Scientist: The target is a Crp/Fnr family transcriptional regulator, and we start from a 70-residue minibinder.

Target sequence: MSKLNLDGLLSNQPLFRHISPFELEGLKKEVVKIELDKGLSLFQKGDTADGCFILVYGLVKLAIPSSSGTDKIIELIRPGQCFGEAMLFLDETYPFYAQALEACLLIRLPKNALFKVLDQSPSIARQMMTGLSYRLLGFIRSVERQSSHNAMQRVVDYLVQLARSQDSSDIRLDLKKNVVASLLNLTPETFSRMLHHLSELGLITVSASRIHIYSLDALNDYPSNHHDGESTSSTKSRSAVRSLAHSS

Starting binder: MDEYEKELKKFEMGYMYALFKSAYENGLDEEVKEALINYYRRNPGEFKRYLSDEDWEKIKALYEYLKRRR

Predicted complex (target, then binder):
């Protein structure tokens, strides 16, 4: 079992930053630590929502089953995030499932324990509303990106983000390709084709779950010029990309 | 990157920094240490970008400490 300090862990959550010692002691008695191995589900679509969760470490996907084969990922839950709380206010069942994408440690808060704290603390209630508002904004921004970015732009943006997060040109895809494709609103086949295309252009090399990026600037600039062809109206970075590609 | 995504990443980096500190102060079993080490390896650029210079130096030291002790 983890030796993590529940006091610090709970009080470090934005939801509970200002929790009183009395409230914290009461909450500690109600919470349940959950160790969840990679690939296991925390809950299924249609299960009764009688608690919410805080991810301590790991990665969890929230997703909806799809009749077309590839499940639709609603959100990736990252460490420190609370999830499942919205369902406690609206209805008694989860409209999506939750699955560990890597080994996770979670804390489950029963509905009654959470509501007791919300009833006692307007500031905690406000923090929960803030979190829900940010989630709504994230969905709005996702719709905006899909209307303004083609599929190749989304793939390149993802690879560039991974390189920046890992501070490296030699990146690891820690997620399966079908999961990544779902995050990008692509089929796995389309995602694979776009990786292959970038590799053919000499912008990346793909080996299993590893990707080498030869030039981050060249990769980042490529998709603004192409839906299926040559560079477009931005001449600064794209001219440099063409020069590098020809000389290599 | 929009302000929403930046705020989420800033939150996550600060949270994980606090978790690394807690792990150092309280000790950890091997599964927890491995999870924290792997998280850092996937995200050193984000820590560098979103932590203060002082906290960035501290998280690097905490990572090396945990790595040697696993």
């Amino acid at each position: 079992m983890s030796k993590l300090n529940l006091d610090g862990l709970l009080s470090n959550q934005p939801l509970f930053r200002h929790i009183s010692p009395f409230e914290l002691e009461g909450l500690k008695k109600e919470v349940v630590k959950i160790e969840l191995d990679k690939g296991l589900s925390l809950f299924q679509k249609g299960d009764t929502a009688d608690g919410c969760f805080i991810l301590v470490y790991g990665l969890v996907k929230l997703a909806i089953p799809s009749s077309s084969g590839t499940d639709k990922i609603i959100e990736l839950i990252r460490p420190g995030q609370c999830f499942g709380e919205a369902m406690l206010f609206l209805d008694e069942t989860y409209p999506f499932y939750a699955q560990a994408l890597e080994a996770c440690l979670l804390i489950r808060l029963p509905k009654n324990a959470l509501f007791k704290v919300l009833d006692q603390s307007p500031s905690i209630a406000r923090q929960m509303m803030t979190g829900l508002s940010y989630r709504l904004l994230g969905f709005i921004r996702s719709v905006e990106r899909q209307s303004s970015h083609n599929a190749m732009q989304r793939v390149v943006d993802y690879l560039v983000q991974l390189a920046r997060s890992q501070d490296s040109s030699d990146i690891r895809l820690d997620l399966k390709k079908n999961v990544v494709a779902s995050l990008l609103n692509l089929t796995p086949e389309t995602f694979s084709r776009m990786l292959h295309h970038l590799s053919e252009l000499g912008l990346i090399t793909v080996s299993a779950s590893r990707i080498h990026i030869y030039s981050l600037d060249a990769l980042n600039d490529y998709p603004s010029n192409h839906h299926d062809g040559e560079s477009t109206s931005s001449t600064k970075s794209r001219s440099a990309v063409r020069s590098l590609a020809h000389s290599s | 990157m929009d302000e929403y995504e930046k705020e989420l990443k800033k939150f996550e980096m600060g949270y994980m920094y606090a978790l690394f500190k807690s792990a150092y102060e309280n000790g950890l079993d091997e599964e927890v240490k491995e999870a924290l080490i792997n998280y850092y390896r996937r995200n050193p650029g984000e820590f560098k970008r979103y932590l203060s210079d002082e906290d960035w130096e501290k998280i690097k030291a905490l990572y090396e400490y945990l790595k040697r002790r696993r």

Where does the binder sit?

Colleague: Its first helix lies against the target's Pro14, Val56, Pro79 and Gly80, with its acidic tip beside Arg141 and Arg145. Its second helix runs from the target's Tyr57 to Ser165 and Asp174, and the connecting loop faces the target's N-terminus. All structures and outcomes here are computed, and no binding has been measured.

Scientist: With the starting design as the reference, what do the mutations Y39Q+R41S do?

Colleague: They are expected to hurt. In the binder's second helix, Tyr39 rests against the target's Pro79, which glutamine only grazes. Neither arginine nor serine at 41 has a lasting partner, and the binder's Arg42 loses its salt bridge to the target's Asp174. Aromatic rings stack well on proline, so losing Tyr39 may matter, but the pair doesn't isolate it.

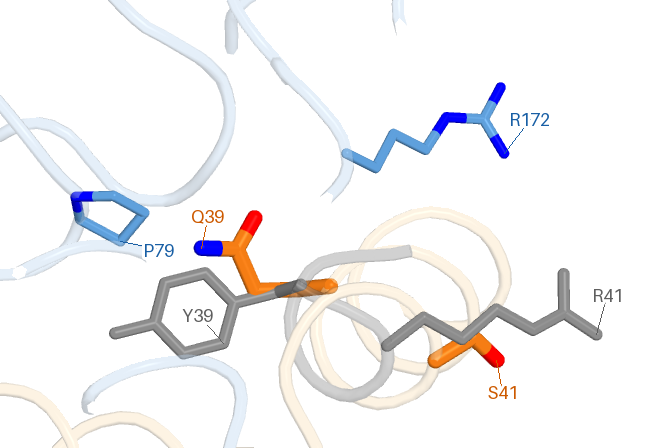
Y39Q+R41S with the target's Pro79 and Arg172, showing old side chains in gray, new ones in orange and target residues in blue. Dashes in these pictures mark polar contacts in a single prediction; the text goes by what most predictions agree on, which may be fewer bonds.

Scientist: And Y39D+R41Y at the same positions?

Colleague: The predicted effect is strongly negative, and the binder has no reliable placement. Aspartate would put a charge against the target's nonpolar Pro79, though either mutation could be responsible.

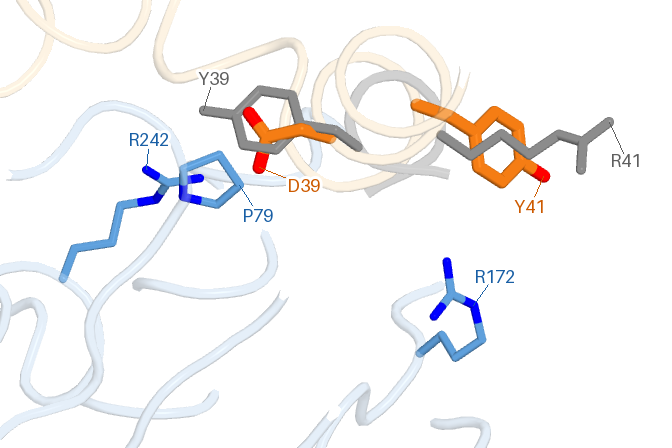
Y39D+R41Y with the target's Pro79, Arg172 and Arg242.

Scientist: What about R41F alone?

Colleague: It is expected to hurt badly, again leaving the binding position uncertain. The binder's Arg41 has no stable contact to lose, so contacts don't explain this. Both rounds with a ring here suggest that aromatic bulk is unwelcome.

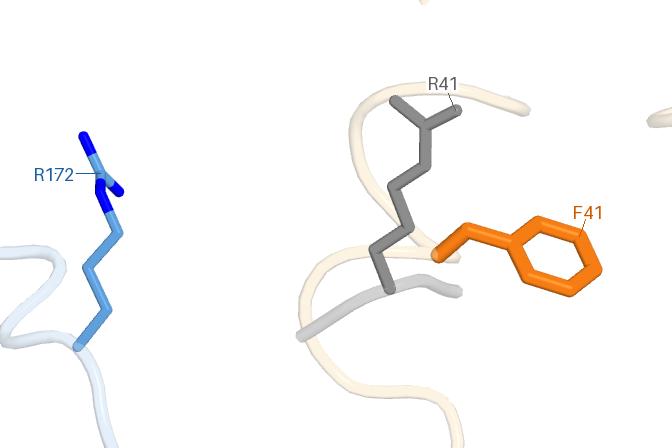
R41F with the target's Arg172.

Scientist: How does D29N+R49F fare?

Colleague: Its predicted effect is negative. The binder's loop residue Asp29 brushes the target's Met1 and Ser2, while asparagine holds no lasting contact. Position 49, in the second helix, only skims the target's Arg164 before and after. The binder even gains hydrogen bonds to the target's Ser165, so the cause is unclear.

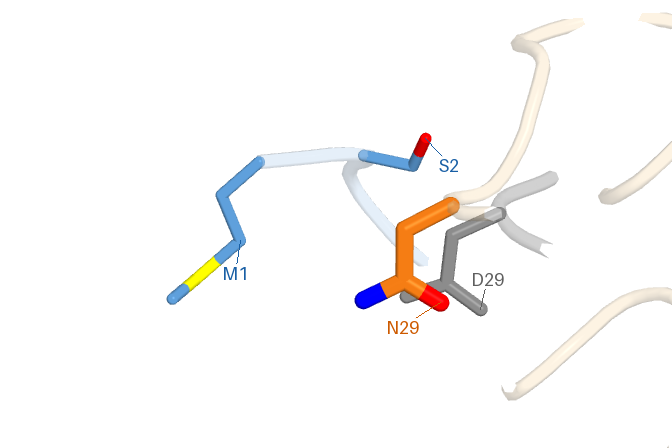
D29N with the target's Met1 and Ser2.

Scientist: What does D29P do in that loop?

Colleague: It is expected to hurt severely, and no dependable complex emerges. Aspartate offers little direct contact, so I would suspect the backbone: proline restricts its angles and removes an amide hydrogen, which could distort the binder's turn between helices.

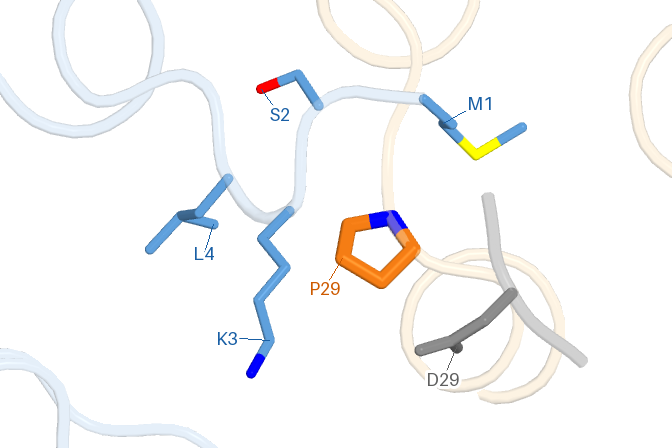
D29P with the target's Met1, Ser2, Lys3 and Leu4.

Scientist: The next round is E46Q.

Colleague: The predicted effect is negative. The binder's Glu46, in the second helix, hydrogen-bonds to the target's Ser165. Glutamine stays against the serine but loses that bond, although the binder's Asn43 picks one up. The binder's Arg49 also comes near the target's Arg164. A carboxylate is probably the better acceptor and may offset those positive charges.

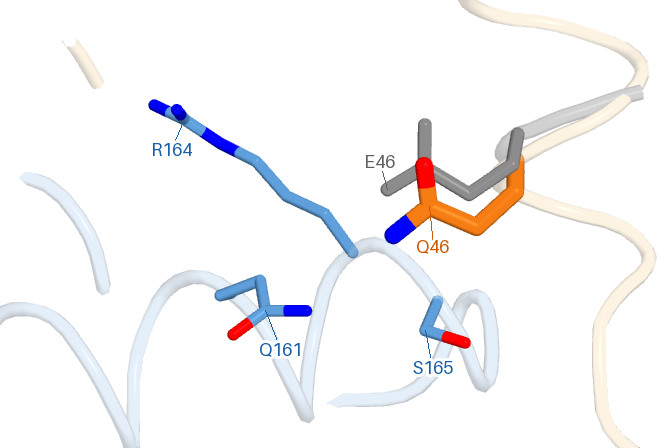
E46Q with the target's Gln161, Arg164 and Ser165.

Scientist: And V32D?

Colleague: That mutation is expected to help, and it becomes the reference. Early in the binder's second helix, Val32 simply leans on the target's Tyr57. Aspartate keeps that contact, reaches the target's Ser2 and Leu4, and hydrogen-bonds to Ser2 and Tyr57. These bonds apparently outweigh new like-charge pairings, the binder's Asp29 with the target's Glu35 and the binder's Glu31 with the target's Asp37.

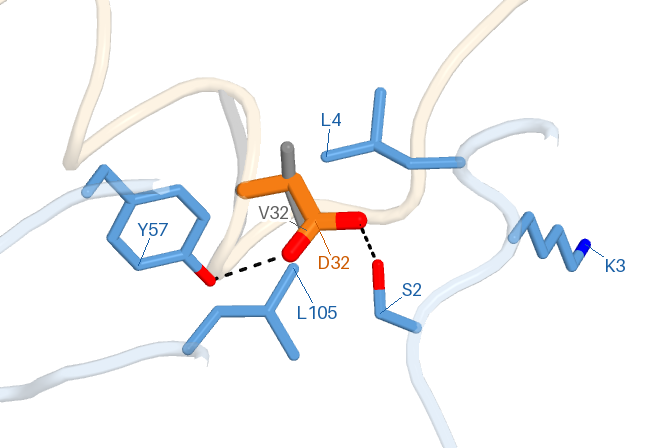
V32D with the target's Ser2, Lys3, Leu4, Tyr57 and Leu105.

Scientist: What happens when L28A is added?

Colleague: The predicted effect is positive, so it carries forward too. The binder's loop residue Leu28 sits against the target's Leu4, whereas alanine merely grazes the target's Lys3. Meanwhile, the binder's Asp32 gains a hydrogen bond to the Lys3 backbone. The smaller side chain may let the target's N-terminus settle around the aspartate.

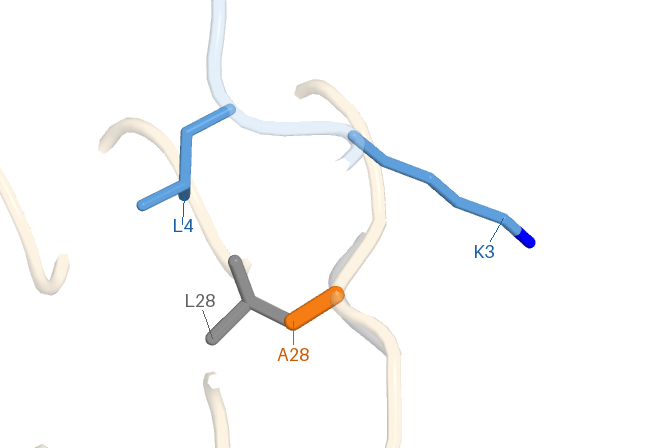
L28A with the target's Lys3 and Leu4.

Scientist: How about Y15F+R42L?

Colleague: Together they are expected to help, and both join the reference. In the binder's first helix, Phe15 retains tyrosine's contacts with the target's Val56, Pro79 and Gly80, gives up Asn12 and a hydrogen bond to Gln13, and gains Leu9. That largely nonpolar patch plausibly suits a ring without a hydroxyl.

In the second helix, Leu42 still touches the target's Asp174 but lacks arginine's salt bridges to it and Glu102. The binder's Ser22 also gains a hydrogen bond to the backbone of the target's Asn5. Neither mutation can be credited alone.

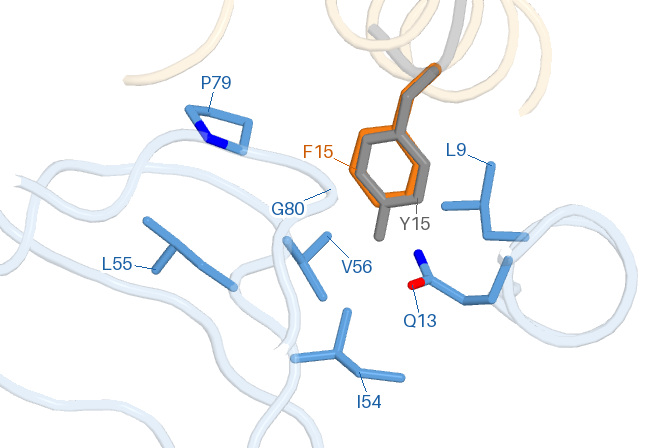
Y15F with the target's Leu9, Gln13, Ile54, Leu55, Val56, Pro79 and Gly80.

Scientist: What does E31F do to this reference?

Colleague: Its predicted effect is strongly negative. The binder's Glu31, in the second helix, lies near the target's acidic Glu35 and Asp37. Phenylalanine removes that apparent repulsion and meets the target's Tyr57, which sounds favorable, so the contacts leave the loss unexplained. Perhaps the ring disturbs how the binder sits.

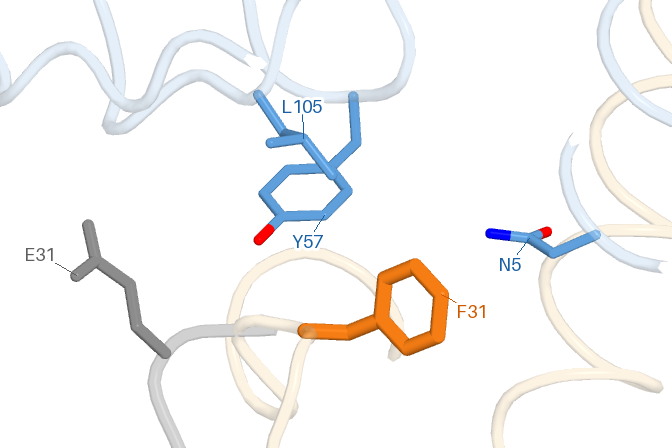
E31F with the target's Asn5, Tyr57 and Leu105, the old binder overlaid on the new pose.

Scientist: And E12I, in the first helix?

Colleague: It is expected to hurt greatly, with no trustworthy docking position left. The binder's Glu12 lies along the target's Arg78 and forms a salt bridge with it. Isoleucine cannot complement that charge, which suggests the pair anchors the helix.

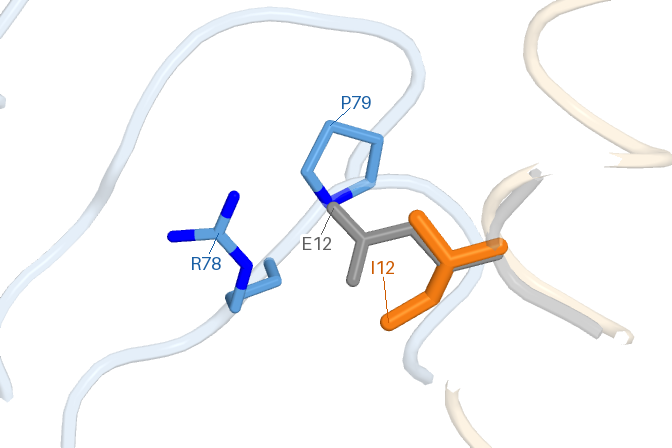
E12I overlaid on the earlier design's pose, with the target's Arg78 and Pro79.

Scientist: What comes of D32Y?

Colleague: A large negative effect is predicted. Tyrosine touches the target's Tyr57 but loses aspartate's hydrogen bonds to Ser2 and Tyr57 and its contact with Leu4. The binder's Leu19 also leaves the target's Leu4 and Tyr57, and its Glu12 loses the bridge to Arg78. Taken with valine, this suggests the spot prefers a compact hydrogen-bond acceptor.

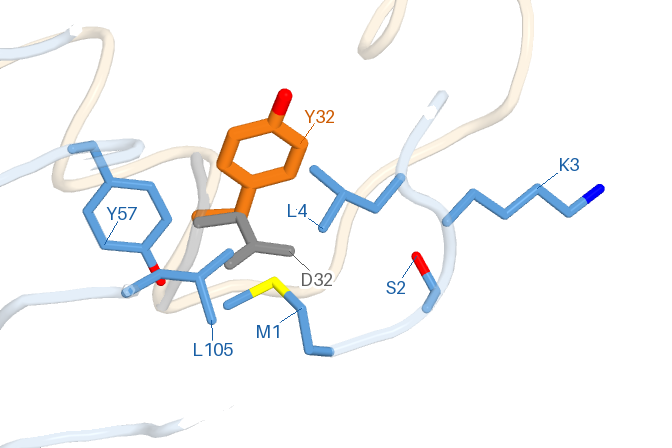
D32Y with the target's Met1, Ser2, Lys3, Leu4, Tyr57 and Leu105.

Scientist: What is the prediction for E5Q?

Colleague: The expected effect is neutral, and the reference stays. Near the start of the binder's first helix, Glu5 forms a salt bridge with the target's Arg145, while glutamine finds no regular partner. That bridge seems dispensable, perhaps because water competes well for charges at an interface's edge.

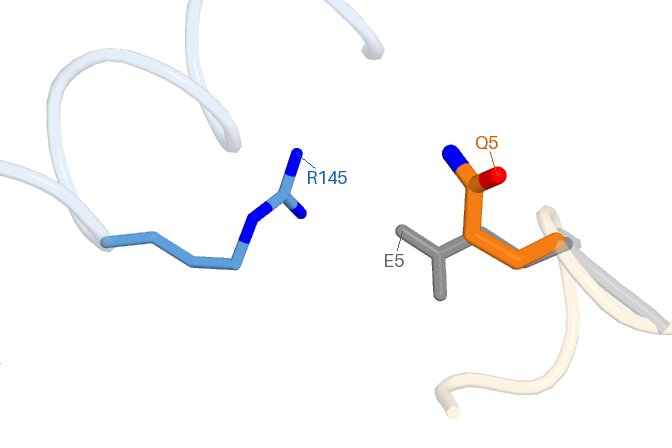
E5Q with the target's Arg145.

Scientist: How does the pair D29T+E31F compare?

Colleague: It is expected to hurt. Both mutations remove a negative charge near the target's Glu35. The binder's Thr29 skims the target's first residues, and Phe31 lies against the target's Glu35, Tyr57, Ala103 and Cys104. However, the binder's Leu19 and Asn26 lose the target's Leu4 and Asn5, respectively. The ring's contacts may come at the expense of the hold on the N-terminus.

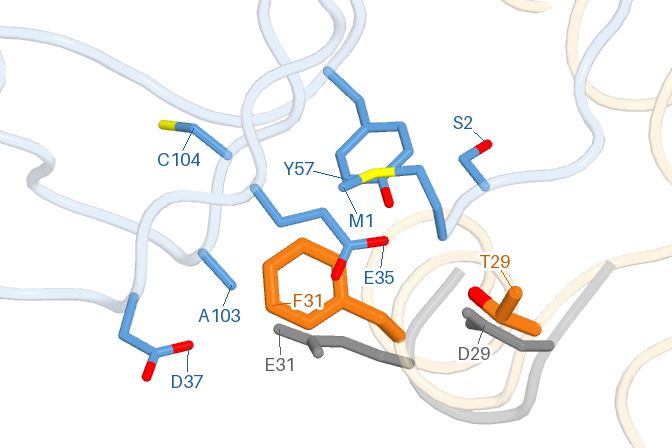
D29T+E31F with the target's Met1, Ser2, Glu35, Asp37, Tyr57, Ala103 and Cys104.

Scientist: And E31F+E46Y?

Colleague: Here the predicted effect is heavily negative. The binder's Phe31 now meets the target's Leu4, and Tyr46 touches the target's Ser165 without glutamate's hydrogen bond. The first helix seems to shift: its Phe11 leaves the target's Gly80 for Gln13 and Arg17, and its Glu12 loses the Arg78 bridge. E31F already fares poorly alone, so the share of E46Y is unknown.

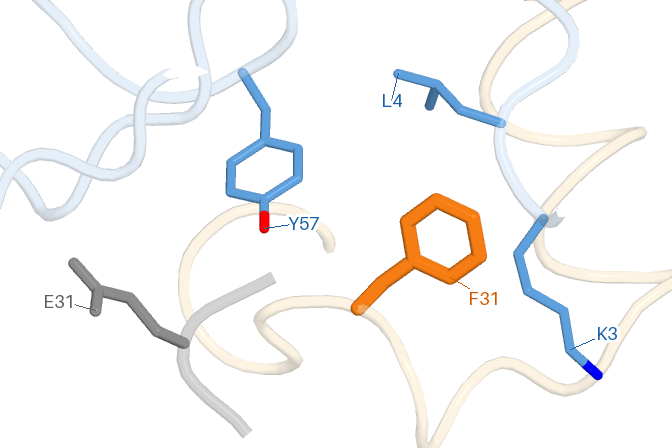
E31F with the target's Lys3, Leu4 and Tyr57, the old binder overlaid on the new pose.

Scientist: What about D29T by itself?

Colleague: It is expected to make little difference and isn't kept. Threonine trades the binder's like-charge pairing with the target's Glu35 for contact with Ser2, while the binder's Leu19 loses the target's Leu4 and Tyr57. These changes may cancel. The result also points to the phenylalanine as the likelier problem in D29T+E31F.

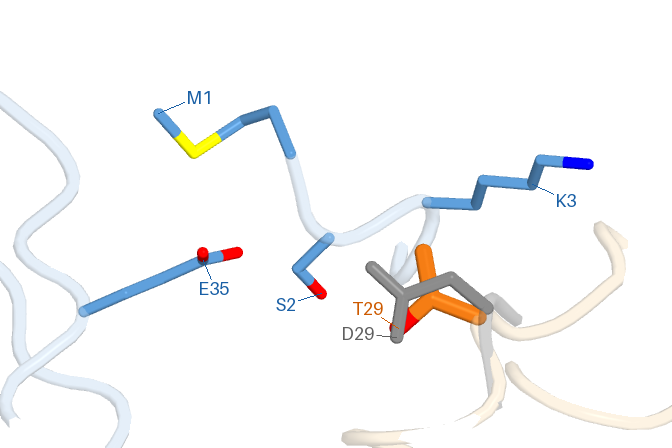
D29T with the target's Met1, Ser2, Lys3 and Glu35.

Scientist: And R41E?

Colleague: The predicted effect is negligible, leaving the reference unchanged. The binder's Arg41 only brushes the target's Gln166, and glutamate has no lasting contact, though the binder's Leu42 now reaches the target's Arg172. Charge seems to matter little at 41, consistent with aromatic bulk being the earlier trouble.

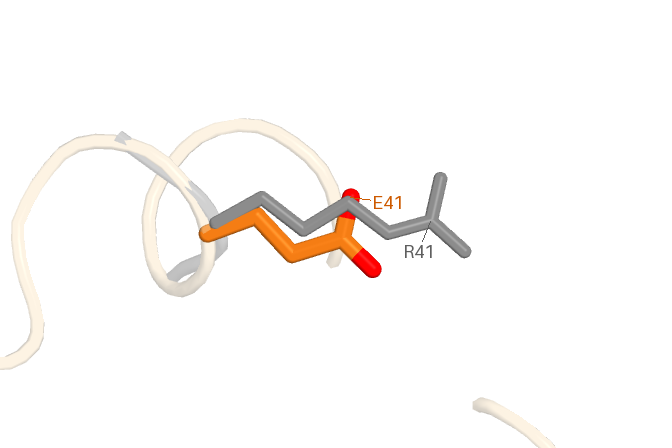
R41E, with no target residue near enough to be drawn.

Scientist: Which design comes out best overall?

Colleague: The one carrying Y15F+L28A+V32D+R42L. It is predicted to be far better than the start, with a confidently modelled interface.

Final binder: MDEYEKELKKFEMGFMYALFKSAYENGADEEDKEALINYYRLNPGEFKRYLSDEDWEKIKALYEYLKRRR

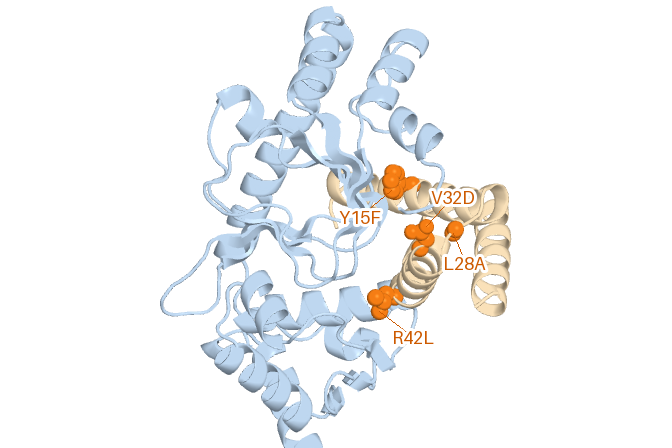
The final complex, with the target in pale blue, the binder in pale orange and side chains that differ from the start as orange spheres.

Scientist: So what does this target want from a binder?

Colleague: The predictions favor a nonpolar center. The binder's Phe11, Phe15, Met16, Leu19 and Tyr39 cover the patch around the target's Pro14, Val56, Tyr57, Pro79 and Gly80, although none is varied alone, and Phe15 is supported only together with Leu42.

Around that center, they favor well-placed acids on the binder: Glu12 for the target's Arg78, Asp32 for its Ser2 and Tyr57, and Glu46 for its Ser165. A small residue at binder position 28 suits the target's N-terminus, while the charges at 5, 29 and 41 appear negotiable.

They disfavor proline at binder position 29 and aromatic rings at 31, 32 and 41. Removing an apparent repulsion or adding contacts isn't enough in itself, and the predictions favor keeping the acidic anchors and the fit against the target's N-terminus intact.